Minibinder replacements against a CUB domain

The target was a CUB domain of human CUB and sushi domain-containing protein 1.

Target sequence: CGASVKGNEGTLLSPNFPSNYDNNHECIYKIETEAGKGIHLRTRSFQLFEGDTLKVYDGKDSSSRPLGTFTKNELLGLILNSTSNHLWLEFNTNGSDTDQGFQLTYTSF

Starting binder: SERSFFAQDNDGTNVALVIAADGSARYSPDPDYDSPYGSLSEDYASLSDDEVIEALAEILEELR

Here is the predicted structure of the unmutated complex.
């Protein structure tokens, strides 16, 4: 699972969205937008089961500056702003229950 | 501007769907933009995001 996407805007869906994602996955999402601009990341839907996380990094990999780690509905209604034209997202699911997942929207600014 | 959607199912099937400003749509099982896309005959410009997501589920089923 996961994706590498390019473009100045788009939507990323968790596996199986709007139906539940599966257990015991590590999905890596890489976003690249137009160089010289940052990225706004926001959610139309965000519902994870407790213990499952989405980690967001401002850059090309997980050594980049973290923008946060989110579970449950914590990212719903928020906007994350990067300073680079790259985002690295890690979606980790454990062996417990699952939920609907996410619909993420990214735009270059 | 283009509207891009990236979806996959729990079996690992992927689709990238791009809806151009003129309403035409293309899709690929490879989210890398260097890969060729198939074309869709339907007018996707009028679909809401929710309607597009429903269509993506159908495309994923066909790509399996």
């Amino acid at each position: 699972c996961g994706a590498s996407v390019k473009g100045n805007e788009g939507t990323l869906l968790s596996p199986n969205f709007p139906s539940n994602y599966d257990n015991n996955h590590e999905c890596i999402y890489k976003i690249e937008t137009e160089a010289g601009k940052g990225i706004h990341l926001r959610t139309r839907s965000f519902q994870l089961f407790e213990g499952d996380t989405l980690k967001v990094y401002d850059g090309k990999d997980s050594s980049s500056r973290p923008l946060g780690t989110f579970t449950k509905n914590e990212l719903l209604g928020l906007i994350l702003n990067s300073t680079s034209n790259h985002l690295w997202l890690e979606f980790n699911t454990n062996g417990s229950d699952t939920d609907q997942g996410f619909q993420l929207t990214y735009t270059s600014f | 501007s283009e509207r891009s959607f990236f979806a996959q199912d729990n079996d690992g099937t992927n689709v990238a769907l791009v809806i151009a400003a003129d309403g035409s749509a293309r899709y690929s099982p490879d989210p890398d933009y260097d890969s060729p896309y198939g074309s869709l005959s339907e007018d996707y410009a009028s679909l809401s995001d929710d309607e597009v997501i429903e269509a993506l589920a159908e495309i994923l089923e066909e790509l399996r």

All structures and binding outcomes here came from computed predictions of the interface, and none was measured.

1. Tyrosines in place of the binder's Ser4 and Phe5 were predicted to be neutral. In the binder's first strand, Tyr4 kept a backbone hydrogen bond to target Thr11 and added one to Glu9, while Tyr5 rested against Thr11 as phenylalanine had. Binder Asn10 lost contact with target Tyr21. Neither new ring gained a partner, and the parent sequence was unchanged.

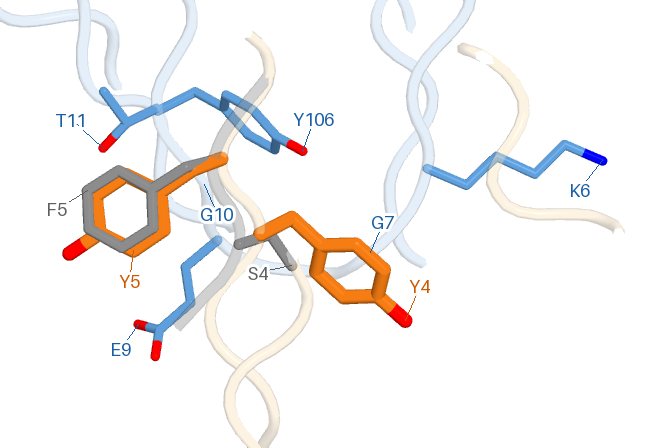
Tyrosines in place of Ser4 and Phe5, with old side chains gray, new ones orange, and target residues, including Glu9 and Thr11, blue. Only one of the repeated predictions is pictured each time, with dashes for its possible hydrogen bonds; the description keeps to bonds found in a majority of the models.

2. Methionine in place of Ile53 was expected to hurt badly. From the binder's second helix, isoleucine had packed against target Leu13, Phe17 and Gln103, whereas the mutant could not be placed reliably. This largely hydrophobic patch may have had little room for a longer, more flexible side chain.

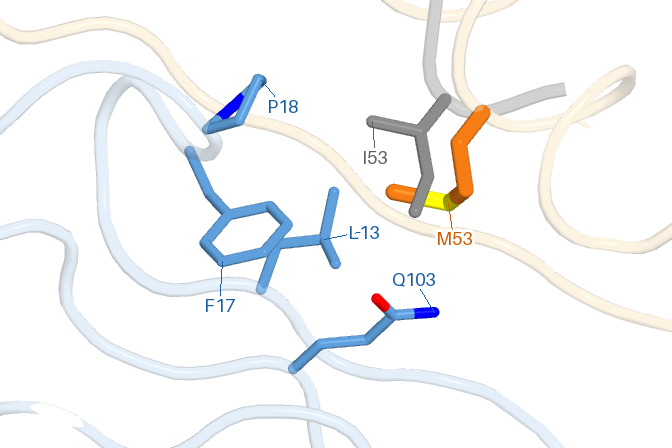
Methionine in place of Ile53, near target Leu13, Phe17 and Gln103.

3. Histidine in place of Ser4, with phenylalanine in place of Tyr33, was predicted to be beneficial. Serine had paired only with the backbone of target Thr11. His4 also paired with target Glu9, lay against Gly7 and hydrogen-bonded to the Lys6 backbone. Binder Pro31 gained contacts with target Ser4 and Val5, although hydrogen bonds from binder Ser1 to target Glu9 and binder Asn10 to the target Asp22 backbone disappeared. Loop position 33 had no stable contact before or after, making histidine the likelier but unproven contributor. Both replacements entered the parent sequence.

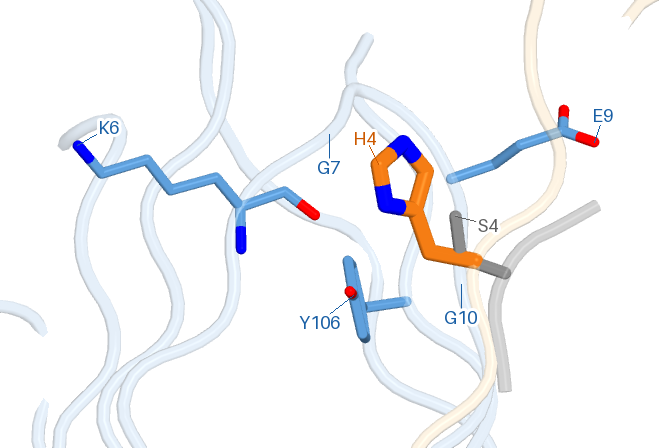
Histidine in place of Ser4, near target Lys6, Gly7 and Glu9.

4. A mutant with leucines in place of Phe6 and Asp49 was predicted to be strongly deleterious. Phe6, in the first strand, had packed against target Ala3, Val5 and Leu12 while its backbone paired with Thr11 and Leu13. Asp49, in the second helix, had only grazed target Thr11 and Gln103. No dependable complex emerged, plausibly because the ring was lost, though the two effects were not separated.

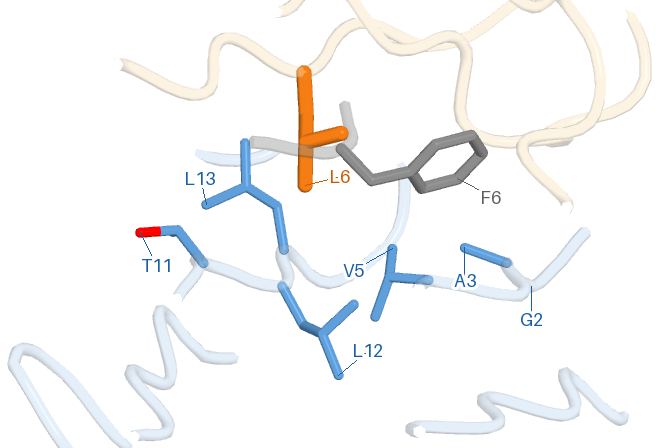
Leucine in place of Phe6, near target Ala3, Val5 and Leu12.

5. Glutamate in place of Arg3 and tyrosine in place of Phe6 were together expected to hurt. Binder position 3 still only brushed target Glu9. Tyr6 kept the strand pairing and hydrogen-bonded to the backbone of target Gly2, but lost Val5. Meanwhile, binder Gln8 lost its own bond to Gly2 and its contacts with target Pro15 and Tyr29. The added hydroxyl may have competed with that glutamine.

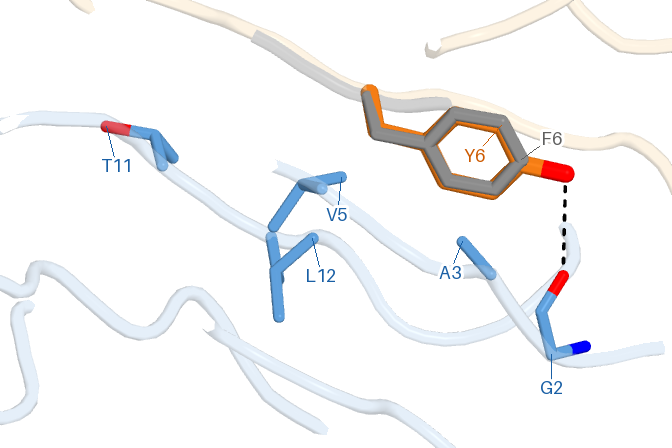
Tyrosine in place of Phe6, near target Gly2, Ala3 and Val5.

6. With valine alone in place of Phe6, the prediction was strongly deleterious. Valine preserved the backbone pairing and touched target Val5 and Leu12, but no longer reached Ala3. Binder His4, Gln8 and Pro31 each lost a contact, while binder Ser1 and Asn10 regained hydrogen bonds. Valine generally suits strands, so the likely shortcoming was that it filled too little of the ring's space.

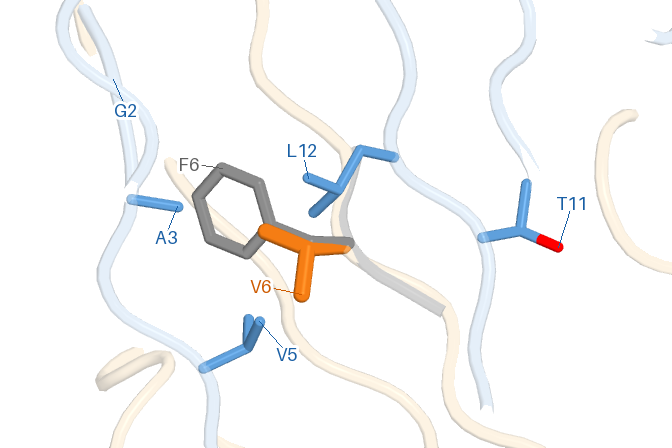
Valine in place of Phe6, near target Ala3, Val5 and Leu12.

7. Lysine in place of Phe6 was expected to hurt severely. The mutant had no trustworthy bound arrangement. A flexible, charged side chain was probably a poor match for the nonpolar surface of target Ala3, Val5 and Leu12 that phenylalanine had covered.

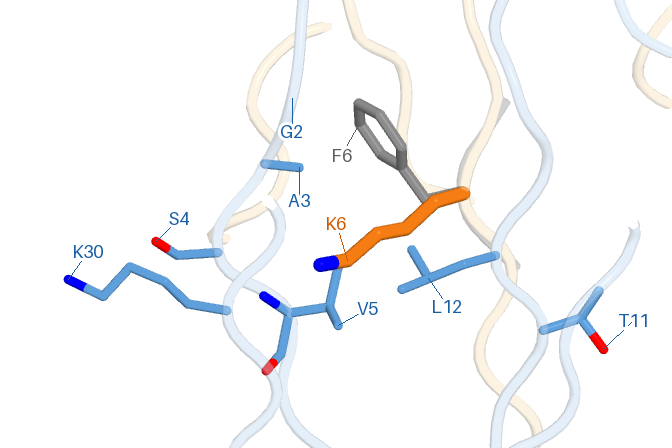
Lysine in place of Phe6, laid onto the parent sequence's pose, near target Ala3, Val5 and Leu12.

8. Threonine in place of Asn10 was expected to help. In the loop after the first strand, asparagine had touched target Asn16 and Asp22 and hydrogen-bonded to Asp22 and the Asn20 backbone. Threonine stayed against Asp22 and bonded to Asn16 through its own backbone. Farther away, binder His4 traded contacts with target Lys6 and Gly7 for hydrogen bonds to Glu9, and binder Phe6 lost target Val5. These exchanges did not clearly explain the gain. The mutant became the parent sequence.

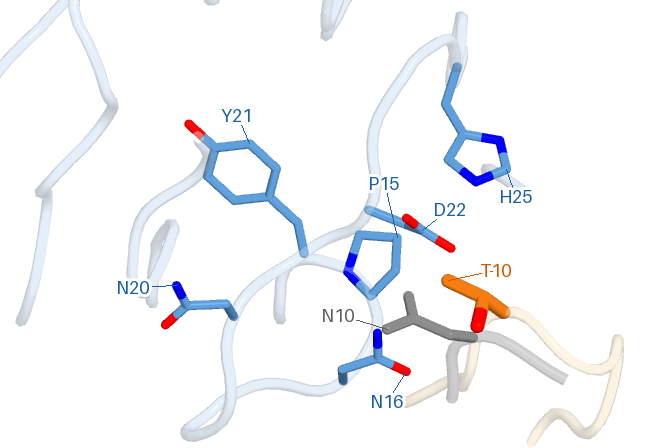
Threonine in place of Asn10, near target Asn16, Asn20 and Asp22.

9. Threonine in place of Asp49, combined with alanine in place of Asp50, was predicted to be highly deleterious. Asp49 had scarcely reached target Gln103, but its helix neighbor Asp50 had formed a salt bridge with target Arg44. The mutant's position on the target was uncertain. Loss of the charge pair was a plausible cause, although neither replacement was tried alone.

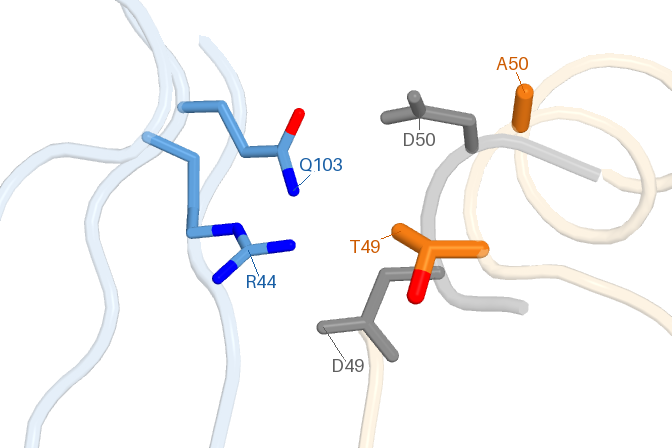
Threonine in place of Asp49 and alanine in place of Asp50, near target Arg44 and Gln103.

10. Leucine in place of Phe5 and alanine in place of Pro31 were expected to hurt greatly. Phe5 had lain against target Thr11, and Pro31, in a loop, against target Val5. No reliable complex was obtained. Reduced packing or a looser loop without proline could have been responsible.

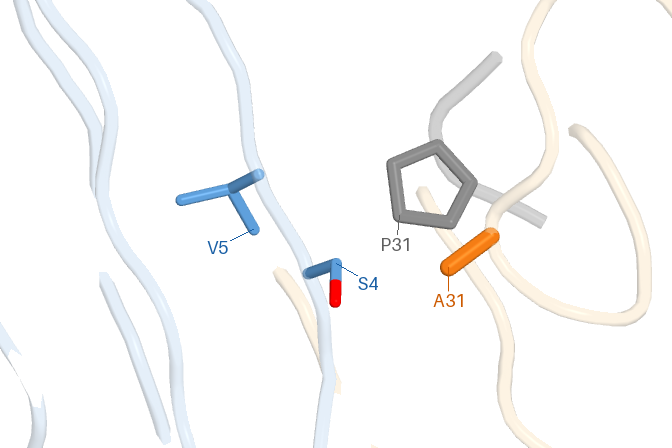
Alanine in place of Pro31, near target Ser4 and Val5.

11. For asparagine in place of Thr10 with valine in place of Ile53, the predicted effect was beneficial. Asn10 again touched target Asn16 and Asp22 and bonded to the Asn20 backbone. Val53 kept target Leu13 and Phe17 but let go of Gln103. Binder His4 and Phe6 recovered target Gly7 and Val5, respectively. This mutant differed from mutant 3 only by Val53, so the advance over that design belonged to valine, perhaps because a smaller branched side chain seated the helix more easily. Both replacements were carried forward.

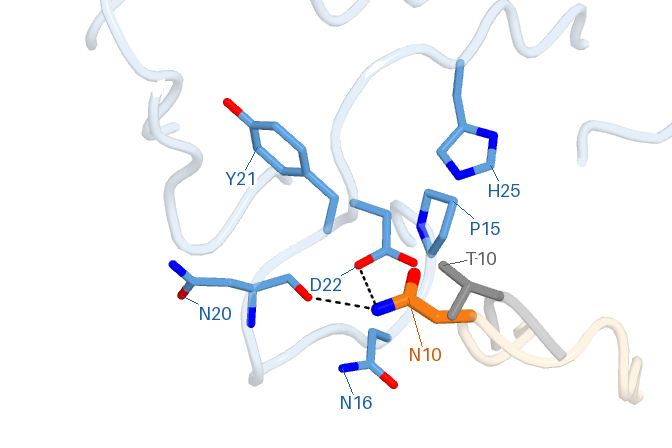
Asparagine in place of Thr10, near target Asn16, Asn20 and Asp22.

12. Asparagine in place of the binder's Ala16 was predicted to be beneficial. Neither residue at this second-strand position touched the target consistently, so the contacts offered no explanation, and the only change was that binder Pro31 lost target Val5. The replacement joined the parent sequence.

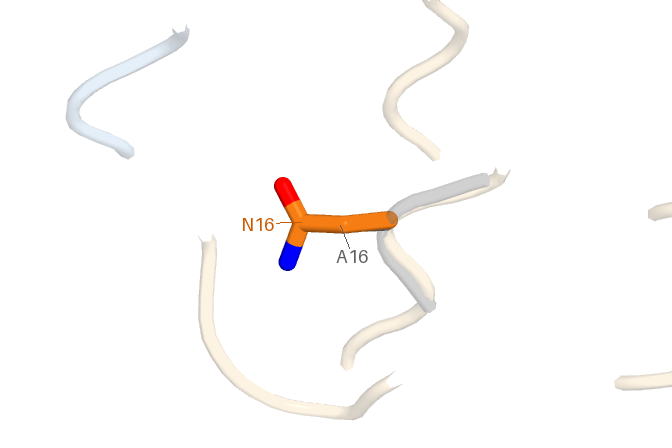
Asparagine in place of Ala16, with no target residue close enough to draw.

13. Putting leucine in place of Asp9 and valine in place of Asn10 was expected to hurt. Binder position 9, at the end of the first strand, stayed marginal to the interface. Val10 touched target Asn16 and Asp22 and bonded to Asn16 through its backbone, but lacked asparagine's hydrogen bonds to Asn20 and Asp22. Two hydrophobic side chains may have suited this polar target loop poorly, whereas the earlier threonine had still offered a hydroxyl.

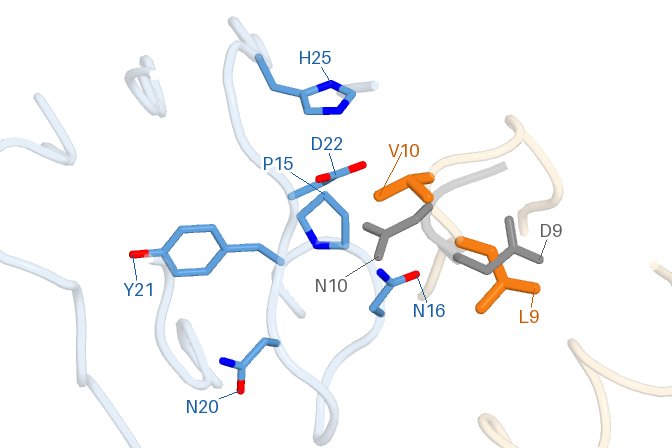
Leucine in place of Asp9 and valine in place of Asn10, near target Asn16, Asn20 and Asp22.

14. Aspartate in place of Ser46 and valine in place of Ala55 were predicted to be deleterious. These positions, in the binder's first and second helices, had no lasting target contact before or after. The interface did not explain the result, though both new residues are generally poor helix formers.

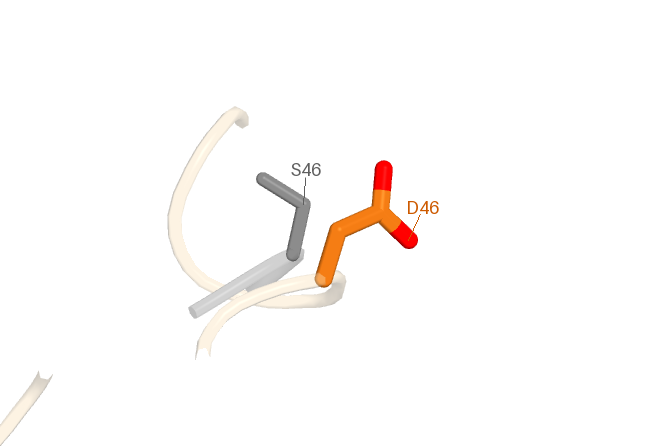
Aspartate in place of Ser46, with no target residue close enough to draw.

15. Serines in place of Asp30 and Pro31 were expected to hurt. Binder position 30 remained without a stable contact. Where proline had only skimmed target Ser4, Ser31 paired with its backbone and touched Ala3, and binder Phe33 now engaged target Ser4 and Lys6. However, the salt bridge from binder Asp32 to target Lys6 vanished. That loss, or greater loop flexibility, may have outweighed the added contacts.

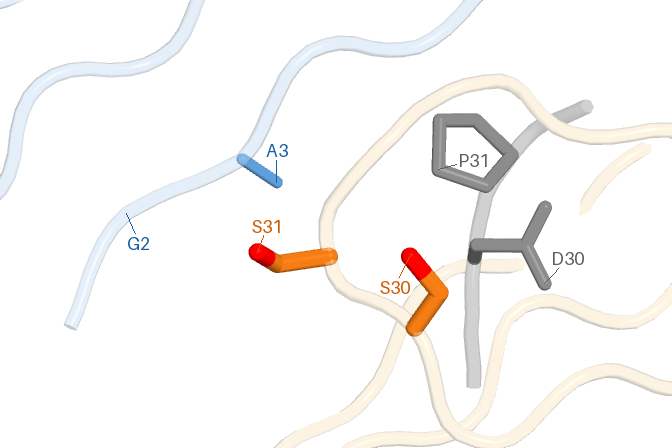
Serines in place of Asp30 and Pro31, with the old binder laid onto the new pose, near target Gly2 and Ala3.

16. Glutamine in place of Phe6 with glycine in place of Asp50 was predicted to be strongly deleterious. The mutant gave up both the ring against target Ala3, Val5 and Leu12 and the carboxylate that had engaged target Arg44 and Gln103. It could not be positioned with confidence, and either loss might have sufficed.

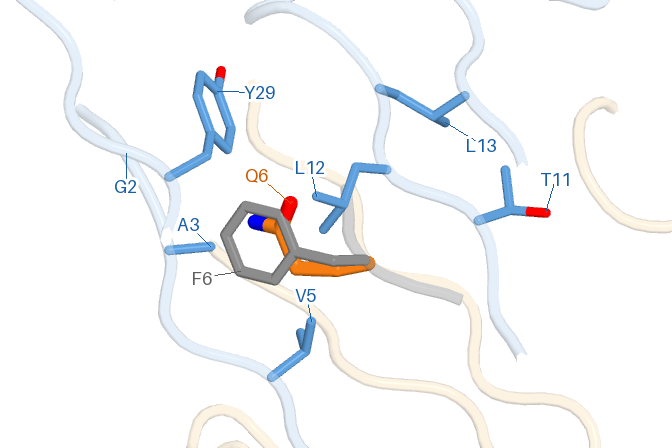
Glutamine in place of Phe6, near target Ala3, Val5 and Leu12.

The best design was mutant 12, with histidine in place of Ser4, asparagine in place of Ala16, phenylalanine in place of Tyr33 and valine in place of Ile53. Its interface was modelled with confidence, and it was predicted to bind far better than the starting binder.

Final sequence: SERHFFAQDNDGTNVNLVIAADGSARYSPDPDFDSPYGSLSEDYASLSDDEVVEALAEILEELR

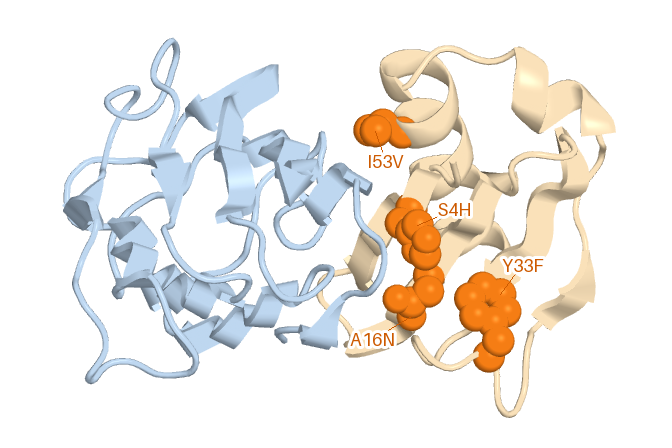
The final complex, with the target pale blue, the binder pale orange and side chains that differ from the start as orange spheres.

The predictions favored a binder strand paired with the backbone of target Glu9, Thr11 and Leu13, carrying phenylalanine at position 6 over target Ala3, Val5 and Leu12. Along that strand, the favored design had His4 beside target Lys6 and Gly7, Phe5 against Thr11, and Gln8 hydrogen-bonded to target Gly2 and Asn16. Binder position 10 did well with a small polar residue, asparagine or threonine, and position 53 did best with compact, hydrophobic valine against target Leu13 and Phe17. Asparagine was preferred at binder position 16 for reasons that remained unclear.

The predictions disfavored methionine at binder position 53 and every mutant lacking Phe6, with valine and lysine each strongly deleterious alone. They also went against mutants that removed binder Pro31, made positions 9 and 10 hydrophobic, or lost the salt bridges from binder Asp32 and Asp50 to target Lys6 and Arg44, respectively, although that evidence came only from paired replacements.